# Reading the interface of a minibinder for a DUF3168 protein

The starting design is a helical minibinder of 90 residues, modelled against a DUF3168 domain-containing protein from Cohnella sp. AR92. Every structure and binding outcome here comes from computation, and nothing has been measured.

Target sequence: MNFEEALTYELETIPGLSGKVYPISTPGKGAPYAQYQSSFGRQDKALAGHLVSKSIEGEINLFAKSYGELKDLENVAIALIVGFEQRTIGDDGPFVYEITYEQPVEMFESAPKLHRCVISFNVHI

Starting design: MNFDFKSMSLDELIDLLFRVAGEAGGRSLSPADLQQAKANGARQARQLLAEEGSTEITREVVEFLLEMAASYFDIDAAEEYAERVLAAFQ

Residues belong to the binder unless labelled as the target's. On helix 3, Phe64 and Met68 cover target Phe108, Glu67 forms a salt bridge with target Lys113, and Tyr72 rests against target Tyr67 and His115. Ser71 hydrogen-bonds to target His115 and, backbone to backbone, to target Tyr67. On helix 2, Gln44 bonds to the backbone of target Phe108, while Asp33 lies near the like-charged target Glu106.

Each round mutates the current lead, the best design so far.

## Helix 3 and the loop before helix 2

Round 1. If p.Arg27Phe, p.Asp33Asn and p.Phe64Leu go ahead, the current lead is predicted to remain by far the better binder. Loop residue Arg27 lies against target Gly68, and Phe64 against target Phe108 and Ser110. Asn33 removes a potentially repulsive charge, but Leu64 gives up an aromatic ring. The variant has no reliable pose, so the cause stays open.

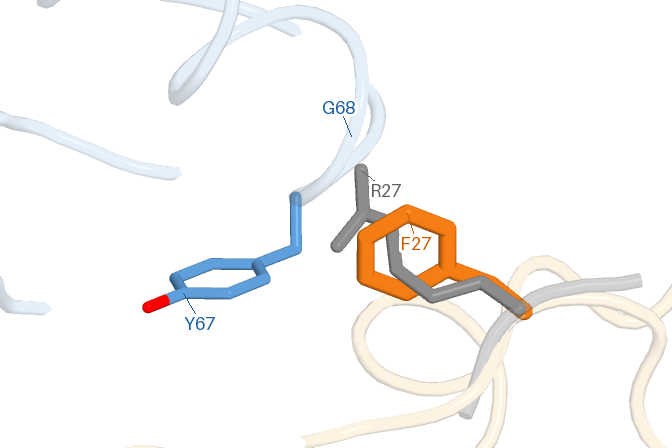
p.Arg27Phe near target Tyr67 and Gly68, with the old side chain gray, the new one orange and target residues blue. Each close-up shows one of several predicted models, with close polar atoms joined by dashes; some don't hold up in repeat predictions, and the text doesn't count them.

Round 2. For p.Arg27Leu, p.Leu29Val and p.Glu67Lys, the predicted binding outlook is strongly negative. Valine shortens a loop side chain resting on target Tyr67, and leucine removes the charge beside target Gly68. Lys67 would face target Lys113, plausibly turning attraction into repulsion, though no dependable pose confirms this.

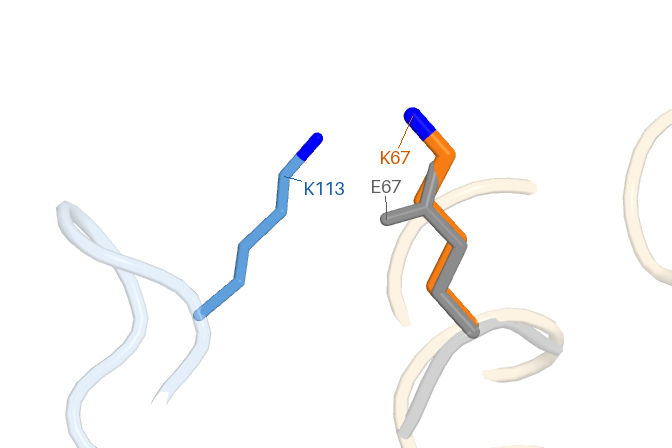
p.Glu67Lys and target Lys113, with the variant laid onto the earlier pose.

Round 3. Following p.Ser71Glu, the complex is predicted to be much less stable. Serine's small hydroxyl bonds to target His115, whereas the glutamate variant cannot be placed with confidence. This lone mutation suggests that a longer, charged side chain fits poorly here.

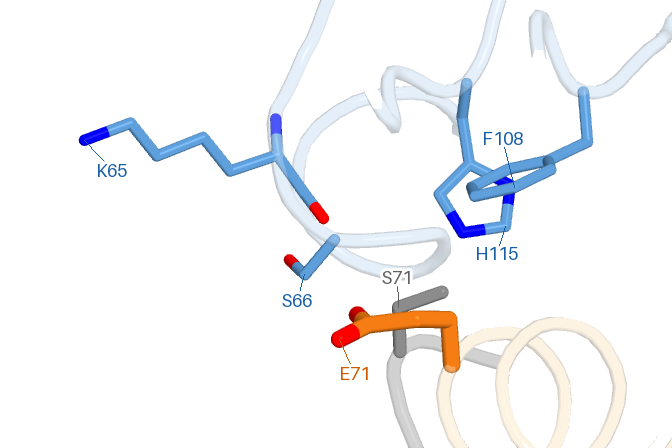
p.Ser71Glu among target Lys65, Ser66, Phe108 and His115.

## The scaffold around helix 1

Round 4. The p.Phe5Tyr, p.Ile14Val variant shows essentially unchanged predicted binding. Neither the added hydroxyl in the opening loop nor the smaller helix 1 side chain steadily touches the target. Gln44 gains packing on target Phe108, but the current lead stays.

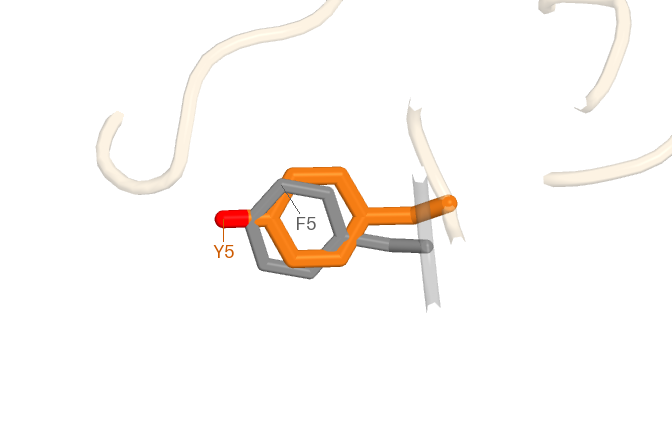
p.Phe5Tyr, with no target residue close enough to draw.

Round 5. With p.Ala24Leu, predicted binding improves over the current lead, and the mutation is kept. This helix 1 position makes no steady target contact with either side chain, yet the interface shifts. Asp33 now packs on target Tyr67, Gln44 packs on target Met107, and Arg43 bonds to the backbone of target Glu106. Arg27 loses its packing on target Gly68, Phe64 its packing on target Phe108, and Ser71 its backbone bond. The larger leucine may reseat the helices, favoring helix 2.

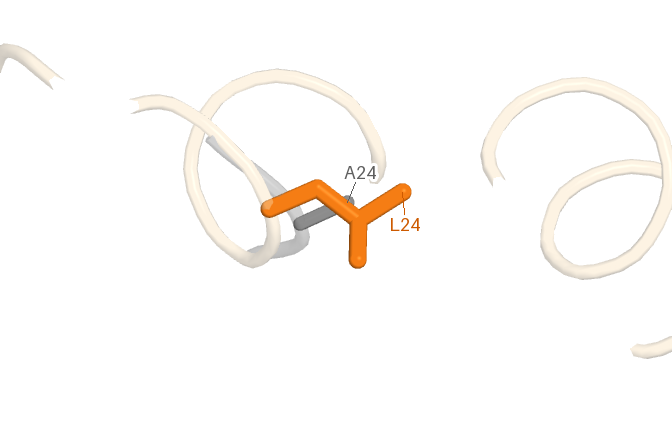
p.Ala24Leu, with the old binder laid onto the new pose and no target residue close enough to draw.

## Helices 2 and 3 against the target's strands

Round 6. If p.Arg43Thr, p.Met68Ile and p.Tyr72Met are made, the current lead is expected to bind far better than the variant. Threonine is probably too short for Arg43's bond to the target Glu106 backbone. Branched isoleucine replaces flexible methionine on target Phe108, and position 72 loses its ring against target Tyr67 and His115. No credible pose emerges to separate these effects.

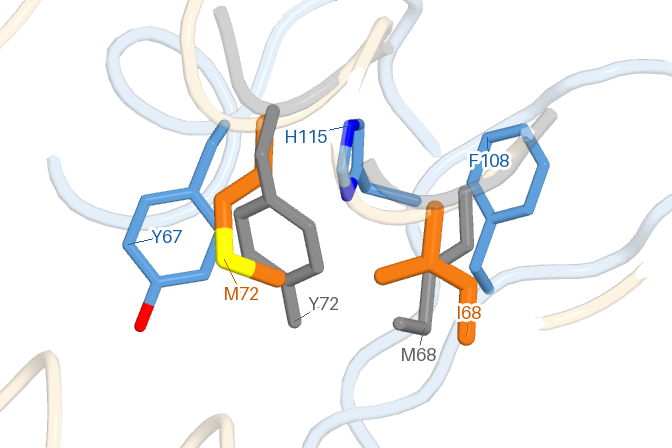
p.Tyr72Met and p.Met68Ile beside target Tyr67, Phe108 and His115.

Round 7. For p.Gln36Arg and p.Met68Ile, the computed outlook is sharply negative. Gln36, on helix 2, only grazes target Glu106. Arginine could in principle pair with that acid, but the pose becomes uncertain. Ile68 appears in both this round and the last, which casts suspicion on it without isolating it.

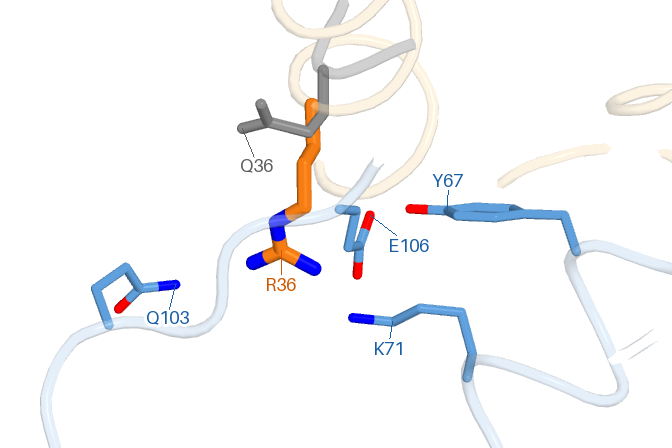
p.Gln36Arg near target Tyr67, Lys71, Gln103 and Glu106.

Round 8. Following p.Arg27Asn, p.Asn40Tyr and p.Arg43Tyr, the modelled complex is far less stable. Arg27 is now marginal to the interface, but Asn40 and Arg43, on helix 2, both engage target Glu106. Two bulky rings may crowd this polar patch, although the variant yields no trustworthy pose.

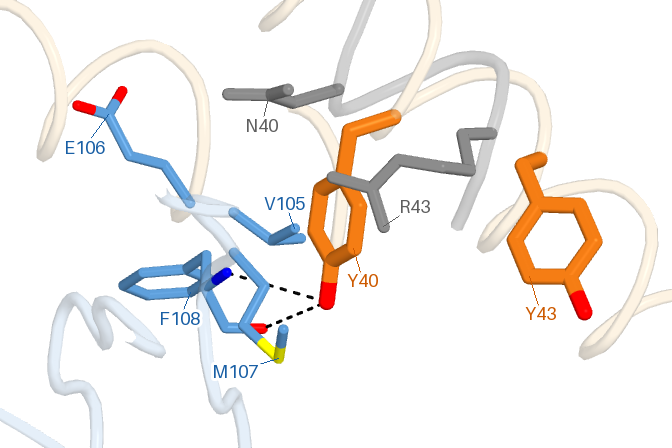
p.Asn40Tyr and p.Arg43Tyr along target Val105, Glu106, Met107 and Phe108.

Round 9. The p.Asn40Asp, p.Ser71Leu, p.Asp74His variant shows greatly reduced predicted binding. Asp40 would put an acid against target Glu106, and leucine cannot make Ser71's hydrogen bond to target His115. Loop residue Asp74 only brushes target Ser66. With the new pose unresolved, charge repulsion and a lost bond are only likely explanations.

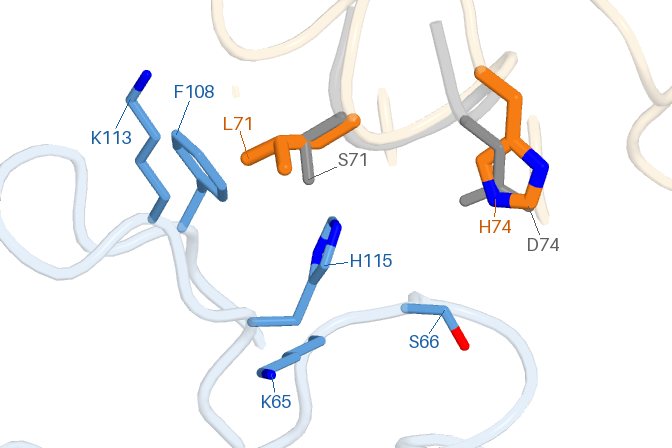
p.Ser71Leu and p.Asp74His near target Ser66, Phe108 and His115, with the variant laid onto the earlier pose.

## The framework behind the binding helices

Round 10. With p.Ser7Lys, p.Ala45Gly and p.Glu79Asp, predicted binding improves, and all three carry forward. They sit in the opening loop, helix 2 and helix 4, respectively, without steady target contacts before or after. Phe64 regains its packing on target Phe108, which may help, but no single mutation can take the credit.

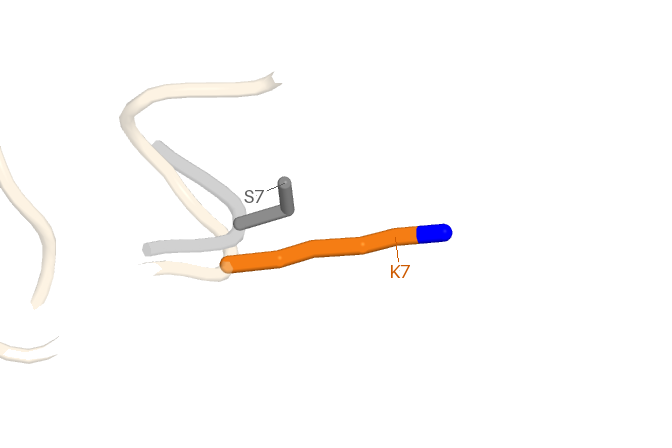
p.Ser7Lys, with no target residue near enough to show.

## Around target Tyr67 and His115

Round 11. If p.Asp33Lys, p.Glu67Gly and p.Ser71Gln are introduced, the current lead is predicted to stay well ahead. Lysine reverses the charge resting on target Tyr67. Glycine removes a light contact with target Phe108 and Ser110 and may loosen helix 3. No pose is convincing, and Gln71, like glutamate and leucine before it, may simply be too large.

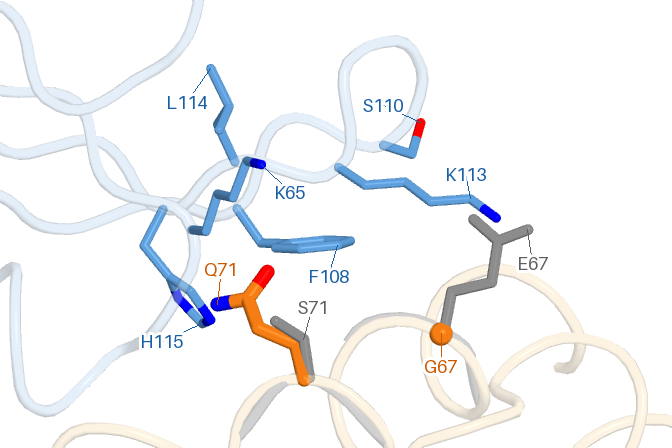
p.Ser71Gln and p.Glu67Gly near target Phe108, Ser110 and His115, with the variant laid onto the earlier pose.

Round 12. For p.Phe64Met, p.Glu67Ile and p.Tyr72Ser, the predicted outlook is markedly negative. Met64 loses target Phe108 and only skims target Ser110, Ser72 scarcely reaches target Tyr67 and His115, and Asn40 stops packing on target Glu106. Ile67 does pack on target Phe108 and Lys113, while Arg27 gains target Gly68, and Leu29 and Gln36 gain target Tyr67. These additions apparently cannot make up for losing the aromatic rings.

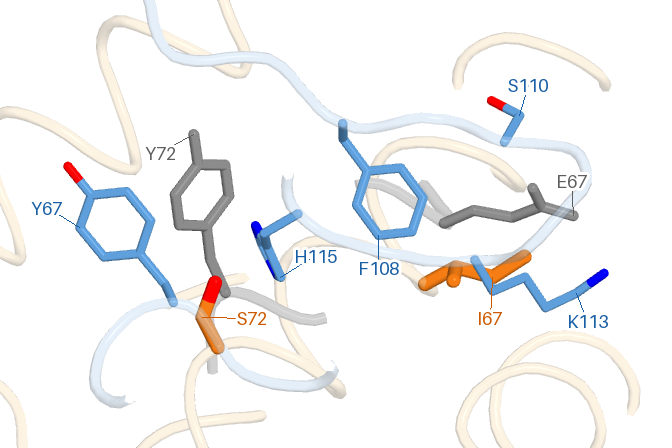
p.Glu67Ile and p.Tyr72Ser beside target Tyr67, Phe108, Lys113 and His115.

Round 13. Following p.Asp33Phe, p.Gln36Ala and p.Asn40Asp, the complex is computed to be much less stable. Phenylalanine adds bulk against target Tyr67, and alanine trims a marginal contact. Asn40 by now donates a hydrogen bond to target Glu106, which a charged aspartate cannot do. That is a plausible cause, though the variant's placement is unreliable.

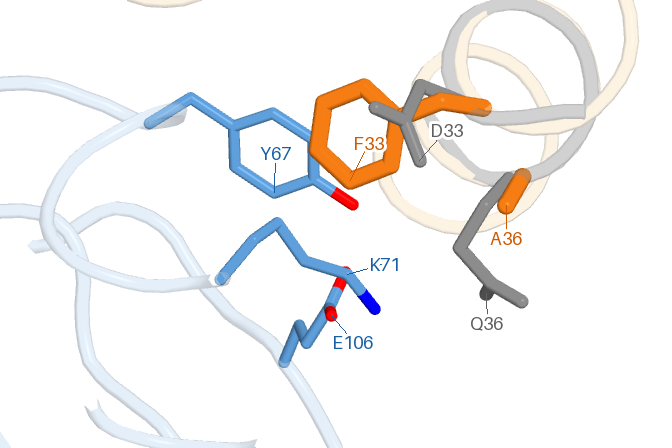
p.Asp33Phe and p.Gln36Ala near target Tyr67, Lys71 and Glu106, with the variant laid onto the earlier pose.

## Helix 2 and the connecting loops

Round 14. The p.Glu56Ser variant shows much weaker predicted binding. Neither residue at this loop position steadily contacts the target. Asn40's hydrogen bond moves from the side chain of target Glu106 to its backbone, and Leu29 packs on target Tyr67. These small shifts do not readily explain so large a loss.

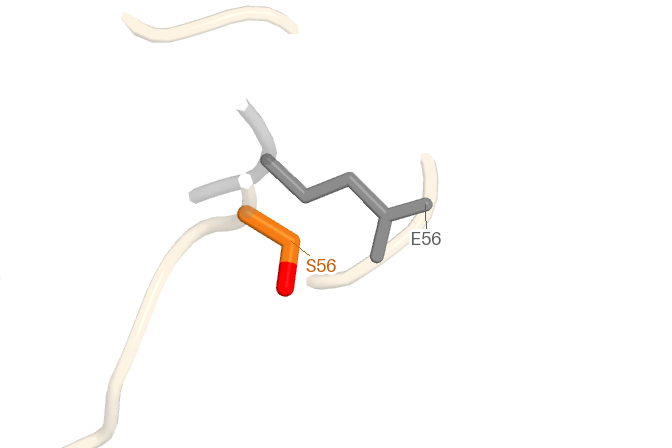
p.Glu56Ser, with no target residue close enough to draw.

Round 15. With p.Ile57Val and p.Asp74Glu, predicted binding improves, and this becomes the current lead. Both are conservative loop mutations. Position 57 still makes no steady target contact, and the longer acid at 74 still only brushes target Ser66, so the contacts leave the gain unexplained.

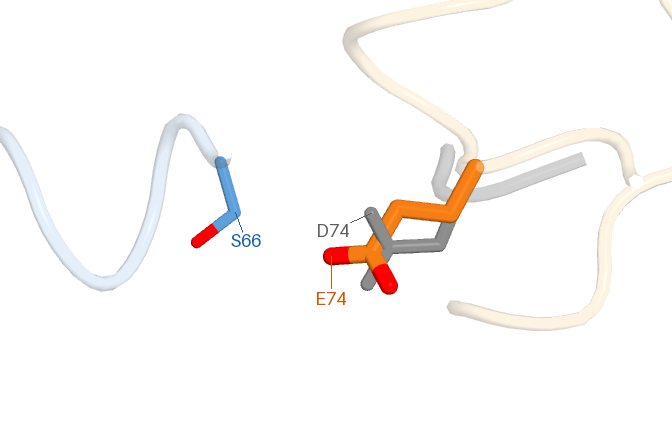
p.Asp74Glu beside target Ser66.

Round 16. If p.Ala42Val, p.Leu48Met and p.Glu83Ala are adopted, the current lead is predicted to be outperformed, so all three are retained. Positions 42 and 48 on helix 2 and position 83 on helix 4 lack steady target contacts in both designs. Better internal packing is conceivable, but the interface offers no explanation.

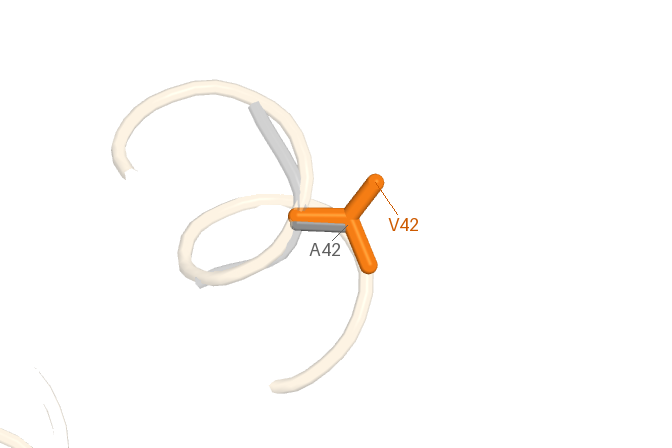
p.Ala42Val, with no target residue near enough to show.

Round 17. For p.Ala37Leu, p.Asn40Glu and p.Arg43Val, the computed outlook is strongly negative. All lie on helix 2. Leucine enlarges a residue that just touches target Tyr67, Glu40 sets an acid beside target Glu106, and valine cannot reproduce Arg43's bond to that residue's backbone. No secure pose shows which matters most.

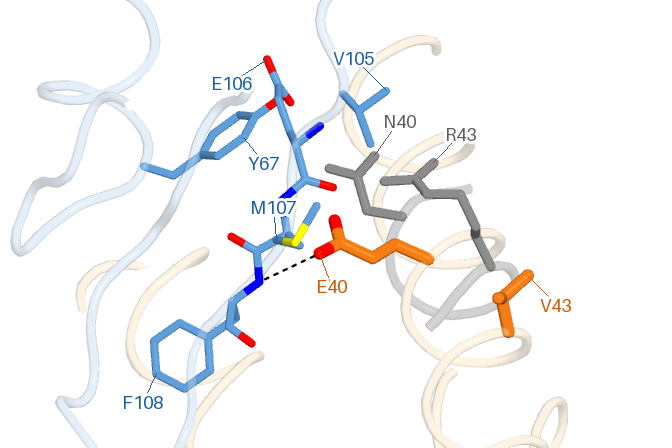
p.Asn40Glu and p.Arg43Val along target Val105, Glu106, Met107 and Phe108.

## The whole interface

The best design comes from round 16 and combines the mutations of rounds 5, 10, 15 and 16. It is predicted to bind far better than the start, with a confidently modelled interface.

Final design: MNFDFKKMSLDELIDLLFRVAGELGGRSLSPADLQQAKANGVRQGRQMLAEEGSTEVTREVVEFLLEMAASYFEIDAADEYAARVLAAFQ

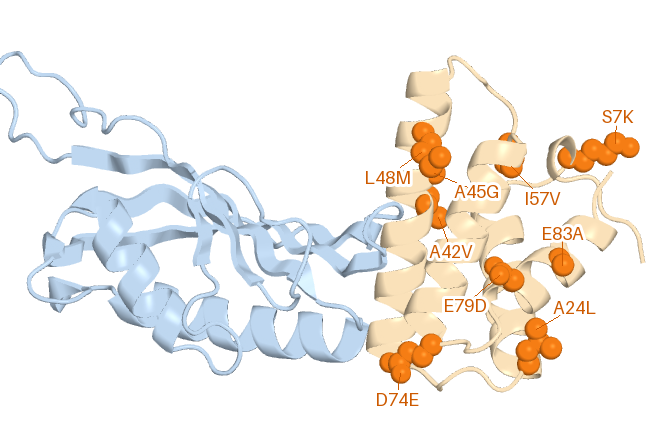
The final complex, with the target pale blue, the binder pale orange and side chains that differ from the start as orange spheres.

On helix 3, the predictions favor hydrophobic cover for target Phe108 from Phe64 and Met68, with Glu67 packing alongside. They also favor a small hydroxyl at 71 for target His115 and an aromatic ring at 72 against target Tyr67 and His115. On helix 2, they favor hydrogen-bond donors: Asn40 and Arg43 for target Glu106, and Gln44 for the backbone of target Phe108. Asp33 adds packing on target Tyr67.

The predictions disfavor larger side chains at 71 and serine at 56, where single mutations give evidence. Combined mutations also warn, less firmly, against acids at 40, isoleucine at 68, and replacing Arg43, Phe64 or Tyr72. Every predicted gain comes from positions with little or no target contact, so the favored approach is to preserve the contacting side chains and adjust the scaffold that holds them.